The target is the transposase IS110-like N-terminal domain-containing protein from Bacillota.

Target sequence: MEILIERCCGLDVHKKSITACIITPKGKEIRSFETLTRRLVDLVDWIKSERCSHVAMESTGDYWKPIYNLLELEDVKPIVVNAQHIKAVPGEKRM

Starting nanobody, numbered sequentially along the chain: QVQLQESGGGLVQTGGSLRLSCKASGRTSGIIIMAWSRQAPGKQREFVASIVIIDGDTYYSGSVKGRFTVSRDNAKETVYLQMNDLKPEDSAVYYCAARRVGRSSGRFSIDRYWGRGTQVTVSS

Predicted starting complex, target first:
Amino acid sequence: MEILIERCCGLDVHKKSITACIITPKGKEIRSFETLTRRLVDLVDWIKSERCSHVAMESTGDYWKPIYNLLELEDVKPIVVNAQHIKAVPGEKRM
Amino acid sequence: QVQLQESGGGLVQTGGSLRLSCKASGRTSGIIIMAWSRQAPGKQREFVASIVIIDGDTYYSGSVKGRFTVSRDNAKETVYLQMNDLKPEDSAVYYCAARRVGRSSGRFSIDRYWGRGTQVTVSS
């Protein structure tokens, strides 16, 4: 199983859609998926076909939960991040 | 911009132990995973171990499972690789890597950073 360092997947999760980006040694691909169960299964199948073991995601509200639970069921590690992790201000560091 | 600095490499006999450290500095908020990879001369860089920063979950390649342990300190800016029962085939340059999430022009992004590497040599 390829680890996030060589192959990574990022999800930008919204109420009705997920924009997914997979980066591999061969390049970058972006796809959008509706948040219907069948479409989320298609998303997870794509992630697994690219051998991504981990998936980072950002979401408003609780919209991340359905895809999070599906990824866990499929042995793909989901990592939920928030806006504070993403919007580091210059000169403002950890601590 | 994230800087990663490995330390703790050296020469050790077969069966011995070493502990590698990797300190992250710079824009370290947003790092979601830190990992160790290694590269022996003439070989491709291969995954060794990783740790998810938020929850501490760890993952290992089959070749090191049971012998190596990845861990982090309380500050979550240094990770370690404890290497036990070392074998000559573990000889390599060991690299620390990190993935950091961010937004660029409104897009969610995941960037990869590598350290300079530290040499581990396991003698017979």

All structures and binding outcomes here are computer predictions, not measurements.

The first design makes the replacement R107E in the binder's CDR3, where the arginine only grazes target I30. The change is predicted to be tolerated, and the starting nanobody remains the working design. Glutamate grazes I30 in the same way, although binder A97 loses contact with target I5, and binder F108 with target A56 and M57. Since reversing the charge matters so little, position 107 probably does not need to be positive.

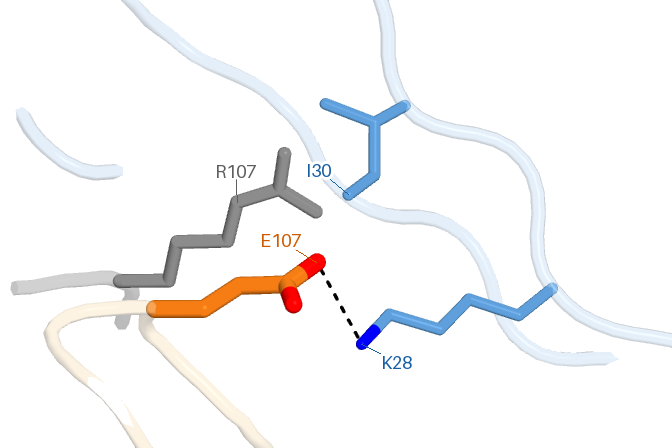
R107E near target K28 and I30, with the old side chain in gray, the new one in orange and target residues in blue. The close-ups each come from a single predicted structure, whose polar contacts are dashed; the text follows the consensus of the predictions, so the two can differ.

R107G removes the same side chain, lightly touching target I30, altogether. This is predicted to destabilize the complex, and arginine stays. No reliable pose emerges, so there are no new contacts to inspect. Glycine may make CDR3 too flexible right beside binder F108, which packs against a broad patch of the target.

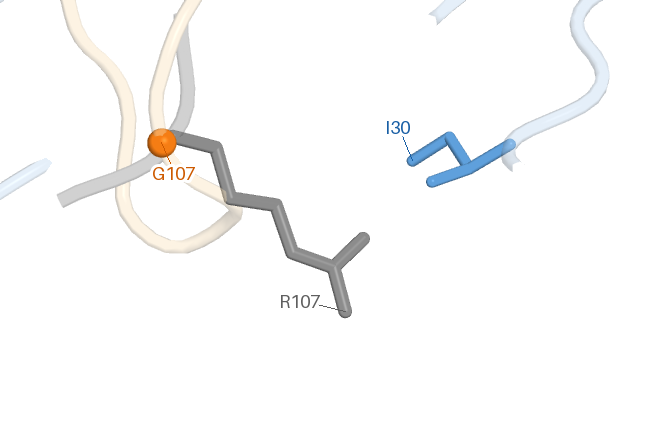
R107G beside target I30.

In CDR2, D55Q puts a neutral amide in place of an aspartate that forms a salt bridge with target K77. The replacement is predicted to be advantageous and enters the working design. Q55 hydrogen-bonds to the backbone of target P78, and the pose shifts: binder S29 now packs against target H85 and bonds to its backbone, binder I110 reaches target G10, and binder F108 leaves target E58. The benefit may come from this repositioning as a whole, more than from any fixed preference for glutamine.

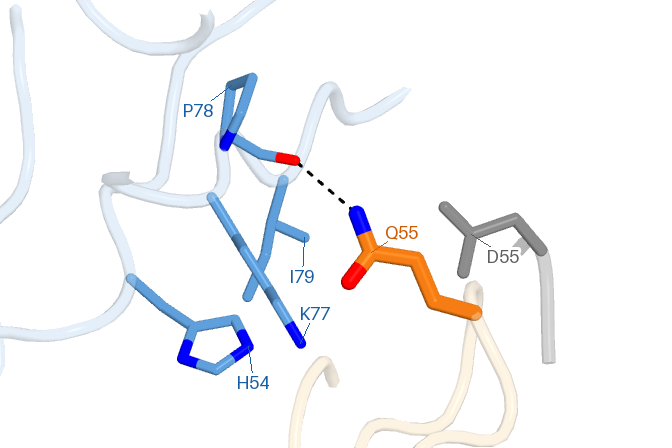
D55Q with target H54, K77, P78 and I79.

R107Y places an aromatic ring where the binder's arginine now brushes target D12 and I30. It is predicted to be tolerated, and the working design is unchanged. The tyrosine packs against target C21 and I30 and hydrogen-bonds to target K28. Elsewhere, binder I110 gains target C9, but binder S29 loses its hydrogen bond and binder R27 approaches the like charge of target R94. These gains and costs may cancel.

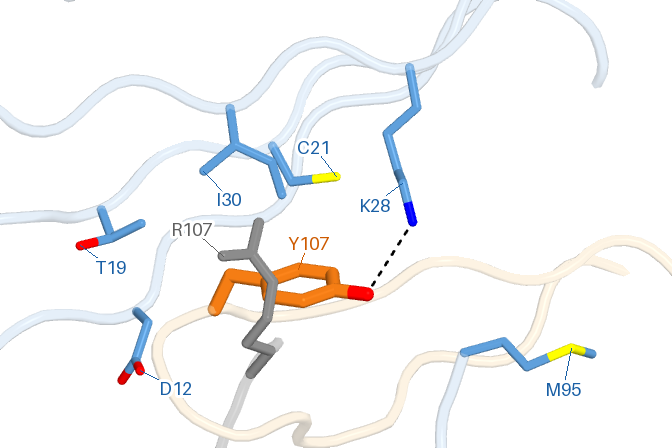
R107Y near target C21, K28 and I30, with the old binder laid onto the new pose.

The next design, S29H, alters the CDR1 serine that rests against target H85 and bonds to its backbone. The predicted effect is neutral, so serine is kept. Histidine still packs against H85 but bonds to the backbone of target K87, while binder F47 moves from target M1 to I3. One backbone hydrogen bond is exchanged for another, apparently an even trade.

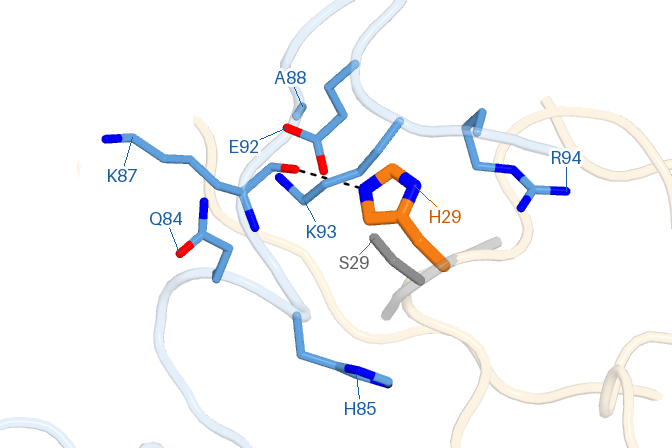
S29H with target H85, K87 and neighboring residues.

Three replacements then come together: I33M, R107Y and R112Y. Binder I33, in CDR1, packs against target L4 and I5. In CDR3, R107 skims target D12 and I30, and R112 lies against target I5 while forming a salt bridge with target E6. The combination is predicted to stabilize the complex greatly, and all three are carried forward.

In a shifted pose, M33 packs against target H54, Y107 meets target C21 and I30 and hydrogen-bonds to K28, and Y112 lies against target E6 and C8. Binder F47, I54 and Y59 gain packing on target I3, I79 and K77, respectively, while binder S29 and I32 lose their contacts with target H85 and I79. Exchanging flexible, charged arginines for rings plausibly suits this partly nonpolar surface. This design cannot apportion the credit, although R107Y alone made little difference.

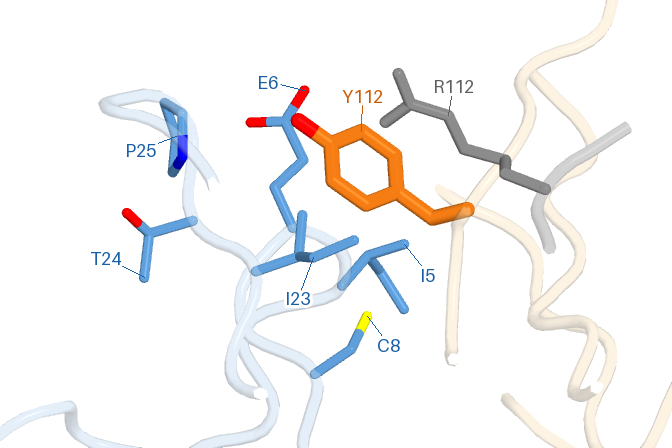
R112Y with target I5, E6, C8, I23, T24 and P25.

R99K keeps the positive charge of a CDR3 arginine that hydrogen-bonds to the backbone of target L4 and I5 and packs against target I5 and C8. It is predicted to be severely damaging and is not kept. The binder can no longer be placed with confidence. Charge alone seems insufficient here: lysine's single amino group may not reproduce the hydrogen-bond geometry of arginine's flat guanidinium.

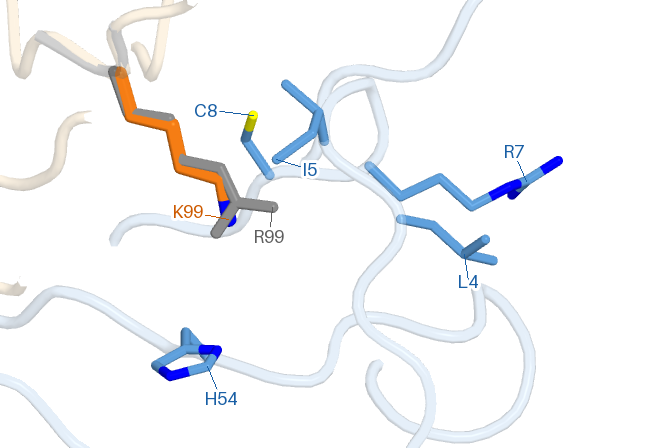
R99K laid onto the earlier design's pose, near target L4, I5, C8 and H54.

R99N gives the same position, with its bonds to the backbone of target L4 and I5, a short, neutral side chain. This is predicted to stabilize the complex, and N99 joins the working design. Asparagine keeps a hydrogen bond to the I5 backbone. Binder A97 gains packing on I5, binder R100 forms a salt bridge with target E92, and binder Y107 trades target C21 and K28 for T19. Like arginine and unlike lysine, asparagine ends in a planar hydrogen-bond donor, and it may satisfy the backbone without the cost of burying a charge.

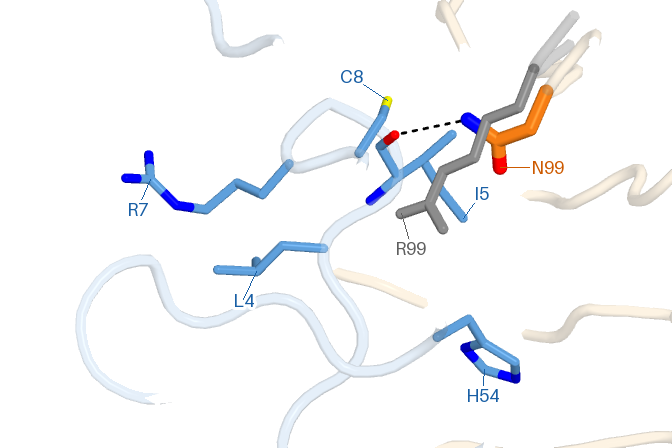
R99N near target L4, I5, C8 and H54.

Further along CDR3, I110E replaces an isoleucine that packs against target C8 and C9. The design is predicted to destabilize the complex greatly, and isoleucine stays. It yields no dependable pose. A carboxylate pressed against this nonpolar stretch of strand would probably give up its water with little in return.

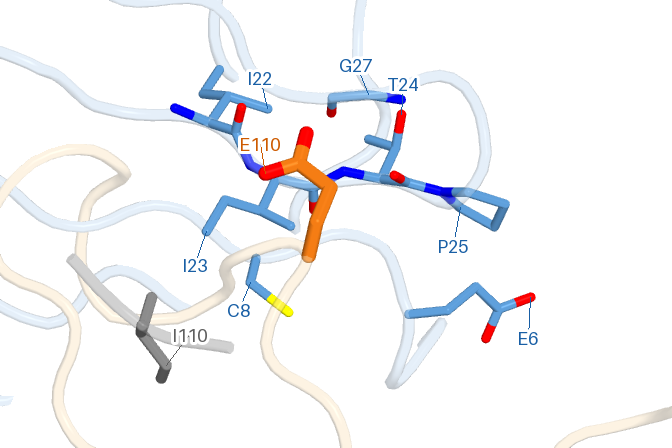
I110E laid onto the earlier design's pose, near target E6, C8, I22 and I23.

F108S substitutes a small polar residue for the binder phenylalanine that contacts target G10, L11, D12, A56, M57, V81 and I86. The replacement is predicted to be highly damaging and is dropped. Again the binder has no well-defined placement. The ring spans several target strands and likely serves as a hydrophobic anchor, filling a space that serine cannot.

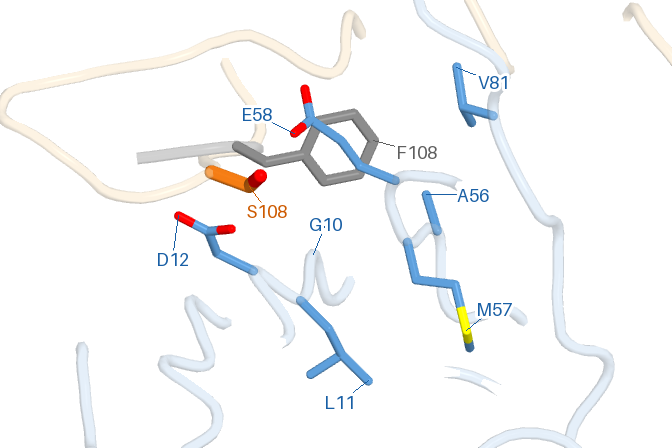
F108S with target G10, L11, D12, A56, M57, E58 and V81.

Q55D returns the starting aspartate to CDR2, where glutamine now makes only glancing contact with target P78 and I79. It is predicted to be advantageous and becomes part of the working design. The salt bridge with target K77 returns, and the pose shifts. Binder M33 and S50 gain target I3, and binder F47 gains target E2, while binder A35 and Y112 leave target I5 and the salt bridge from binder R100 to target E92 is lost. Opposite replacements have thus each helped in a different background. The intervening changes have left glutamine without its backbone hydrogen bond, which probably makes the salt bridge the better option.

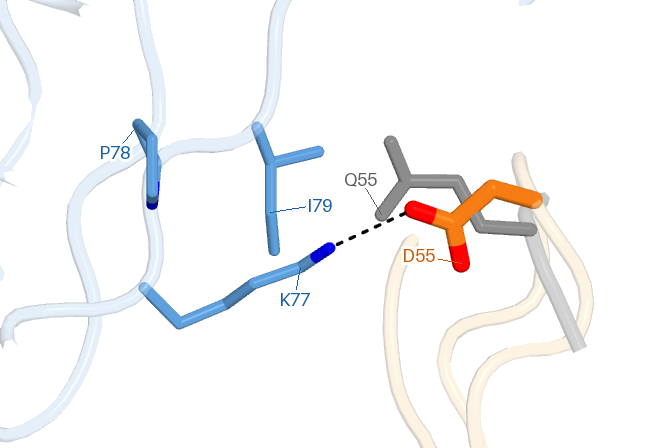
Q55D beside target K77, P78 and I79.

Y112N shortens the binder tyrosine that now packs against target E6, C8, T24 and P25. The prediction is that it destabilizes the complex, so tyrosine is retained. Asparagine only brushes target I5, E6 and I23. Binder D111 gains a salt bridge with target K28, but binder Y107 and S109 lose target T19 and C21. The small amide seems unable to cover the surface that the ring occupies.

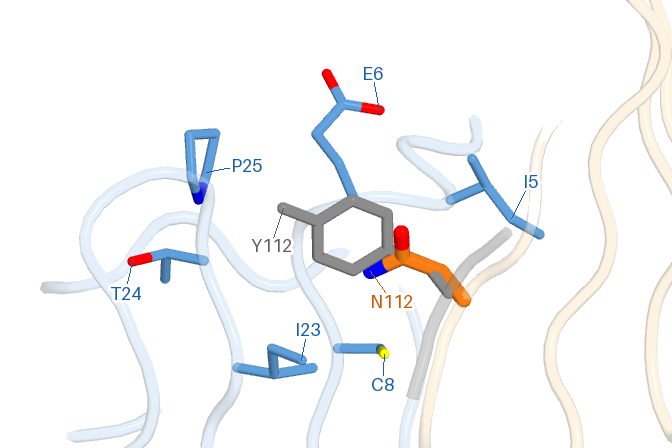
Y112N with target I5, E6, C8, I23, T24 and P25.

Y112K offers a long, positive side chain in place of the same ring, whose contacts include the acidic target E6. This design is predicted to be strongly damaging and is set aside. Lysine packs against target I5 and forms no salt bridge with E6. As the pose shifts, binder Y59 moves from target K77 to H54, binder A35 gains I5 while M33 loses it, and binder S50 leaves target I3. Length and charge appear to be poor substitutes for a broad, flat face.

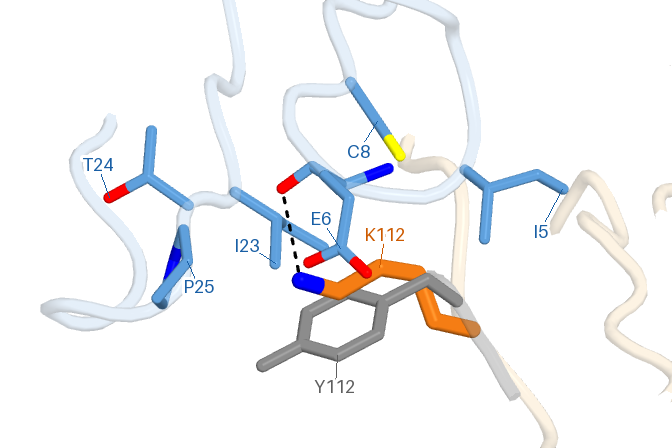
Y112K among target I5, E6, C8, I23, T24 and P25.

Back in CDR1, S29D replaces a serine that at this stage hydrogen-bonds to the backbone of target I86. It is predicted to be tolerated, and the working design keeps serine. Aspartate gives up the bond and packs against target A88. With histidine and aspartate each faring about as well as serine, this position probably contributes little.

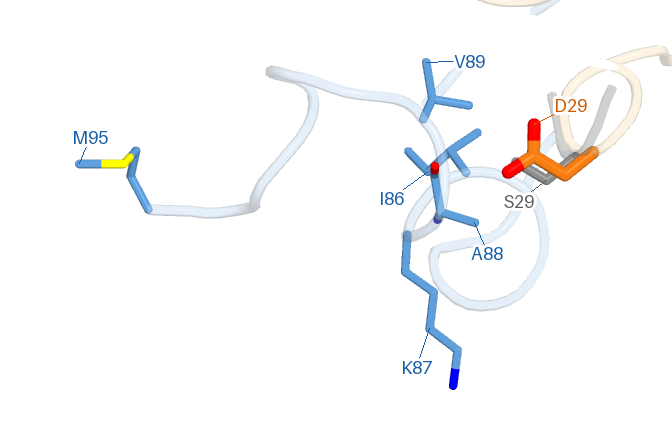
S29D near target I86, K87, A88 and V89.

Y112R puts the starting arginine back in place of the tyrosine lying against target E6, C8, T24 and P25. It is predicted to destabilize the complex sharply and is not adopted. Arginine hydrogen-bonds to the backbone of target E6 and T24 and packs against E6 and I23. In the shifted pose, binder A35 gains target I5 and binder I110 gains target G10 and C21, but binder M33 and S50 lose target I3 and binder V52 loses target I79. The new hydrogen bonds apparently cannot repay the lost packing. Because it isolates position 112, this design also suggests that R112Y mattered in the earlier triple replacement.

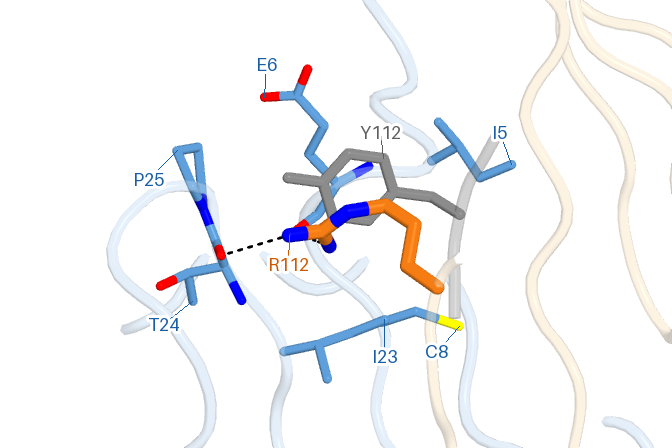
Y112R alongside target I5, E6, C8, I23, T24 and P25.

A98W introduces a large aromatic side chain at a CDR3 alanine that scarcely reaches target I5. It is predicted to be very damaging, and alanine stays. Tryptophan likewise only grazes I5. Binder G30 and I31 gain hydrogen bonds to target H85, binder D111 pairs with target K28, and binder S109 loses target C21. These contacts do not explain so large an effect; the ring may crowd the nanobody's own structure at the base of the loop.

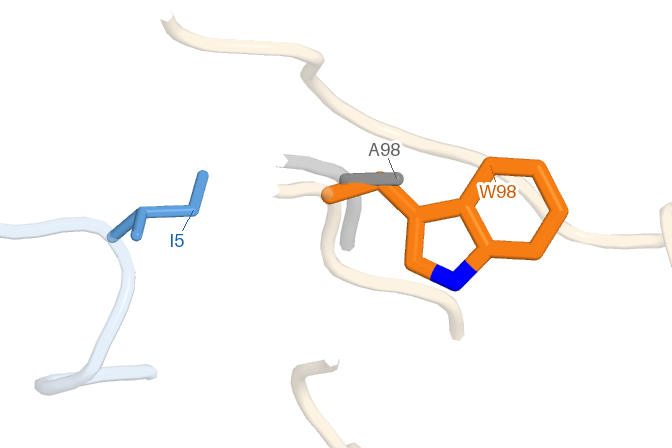
A98W beside target I5.

The best design overall carries I33M, R99N, R107Y and R112Y, with position 55 back at aspartate. It is predicted to form a far more stable complex than the starting nanobody.

Final sequence: QVQLQESGGGLVQTGGSLRLSCKASGRTSGIIMMAWSRQAPGKQREFVASIVIIDGDTYYSGSVKGRFTVSRDNAKETVYLQMNDLKPEDSAVYYCAANRVGRSSGYFSIDYYWGRGTQVTVSS

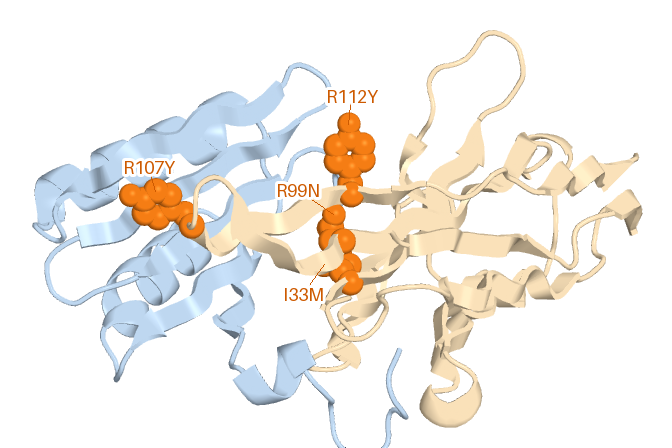
The whole final complex, with the target in pale blue, the binder in pale orange and the side chains that differ from the start as orange spheres.

Against this target, the predictions favor a binder whose CDR3 supplies broad nonpolar packing. That means an aromatic ring at 108 over the target strands around G10, A56 and V81, a hydrophobic side chain at 110 against target C8 and C9, and tyrosine at 112 across target E6, C8, T24 and P25. At binder position 99 they favor a compact, neutral amide, which in the final complex hydrogen-bonds to the backbone of target I5 and to target H54.

Around this core, binder D55 and D57 pair with target K77, and binder R103 with target D12 and E58. Of these only position 55 is varied, and its preference depends on the rest of the design. Binder M33 packs against target I3, I5 and H54, though its separate contribution is unknown. Binder positions 29 and 107 accept varied side chains. The predictions argue against glycine at 107, lysine at 99, a small polar residue at 108, a negative charge at 110, a short amide or a positive side chain at 112, and a bulky ring at 98.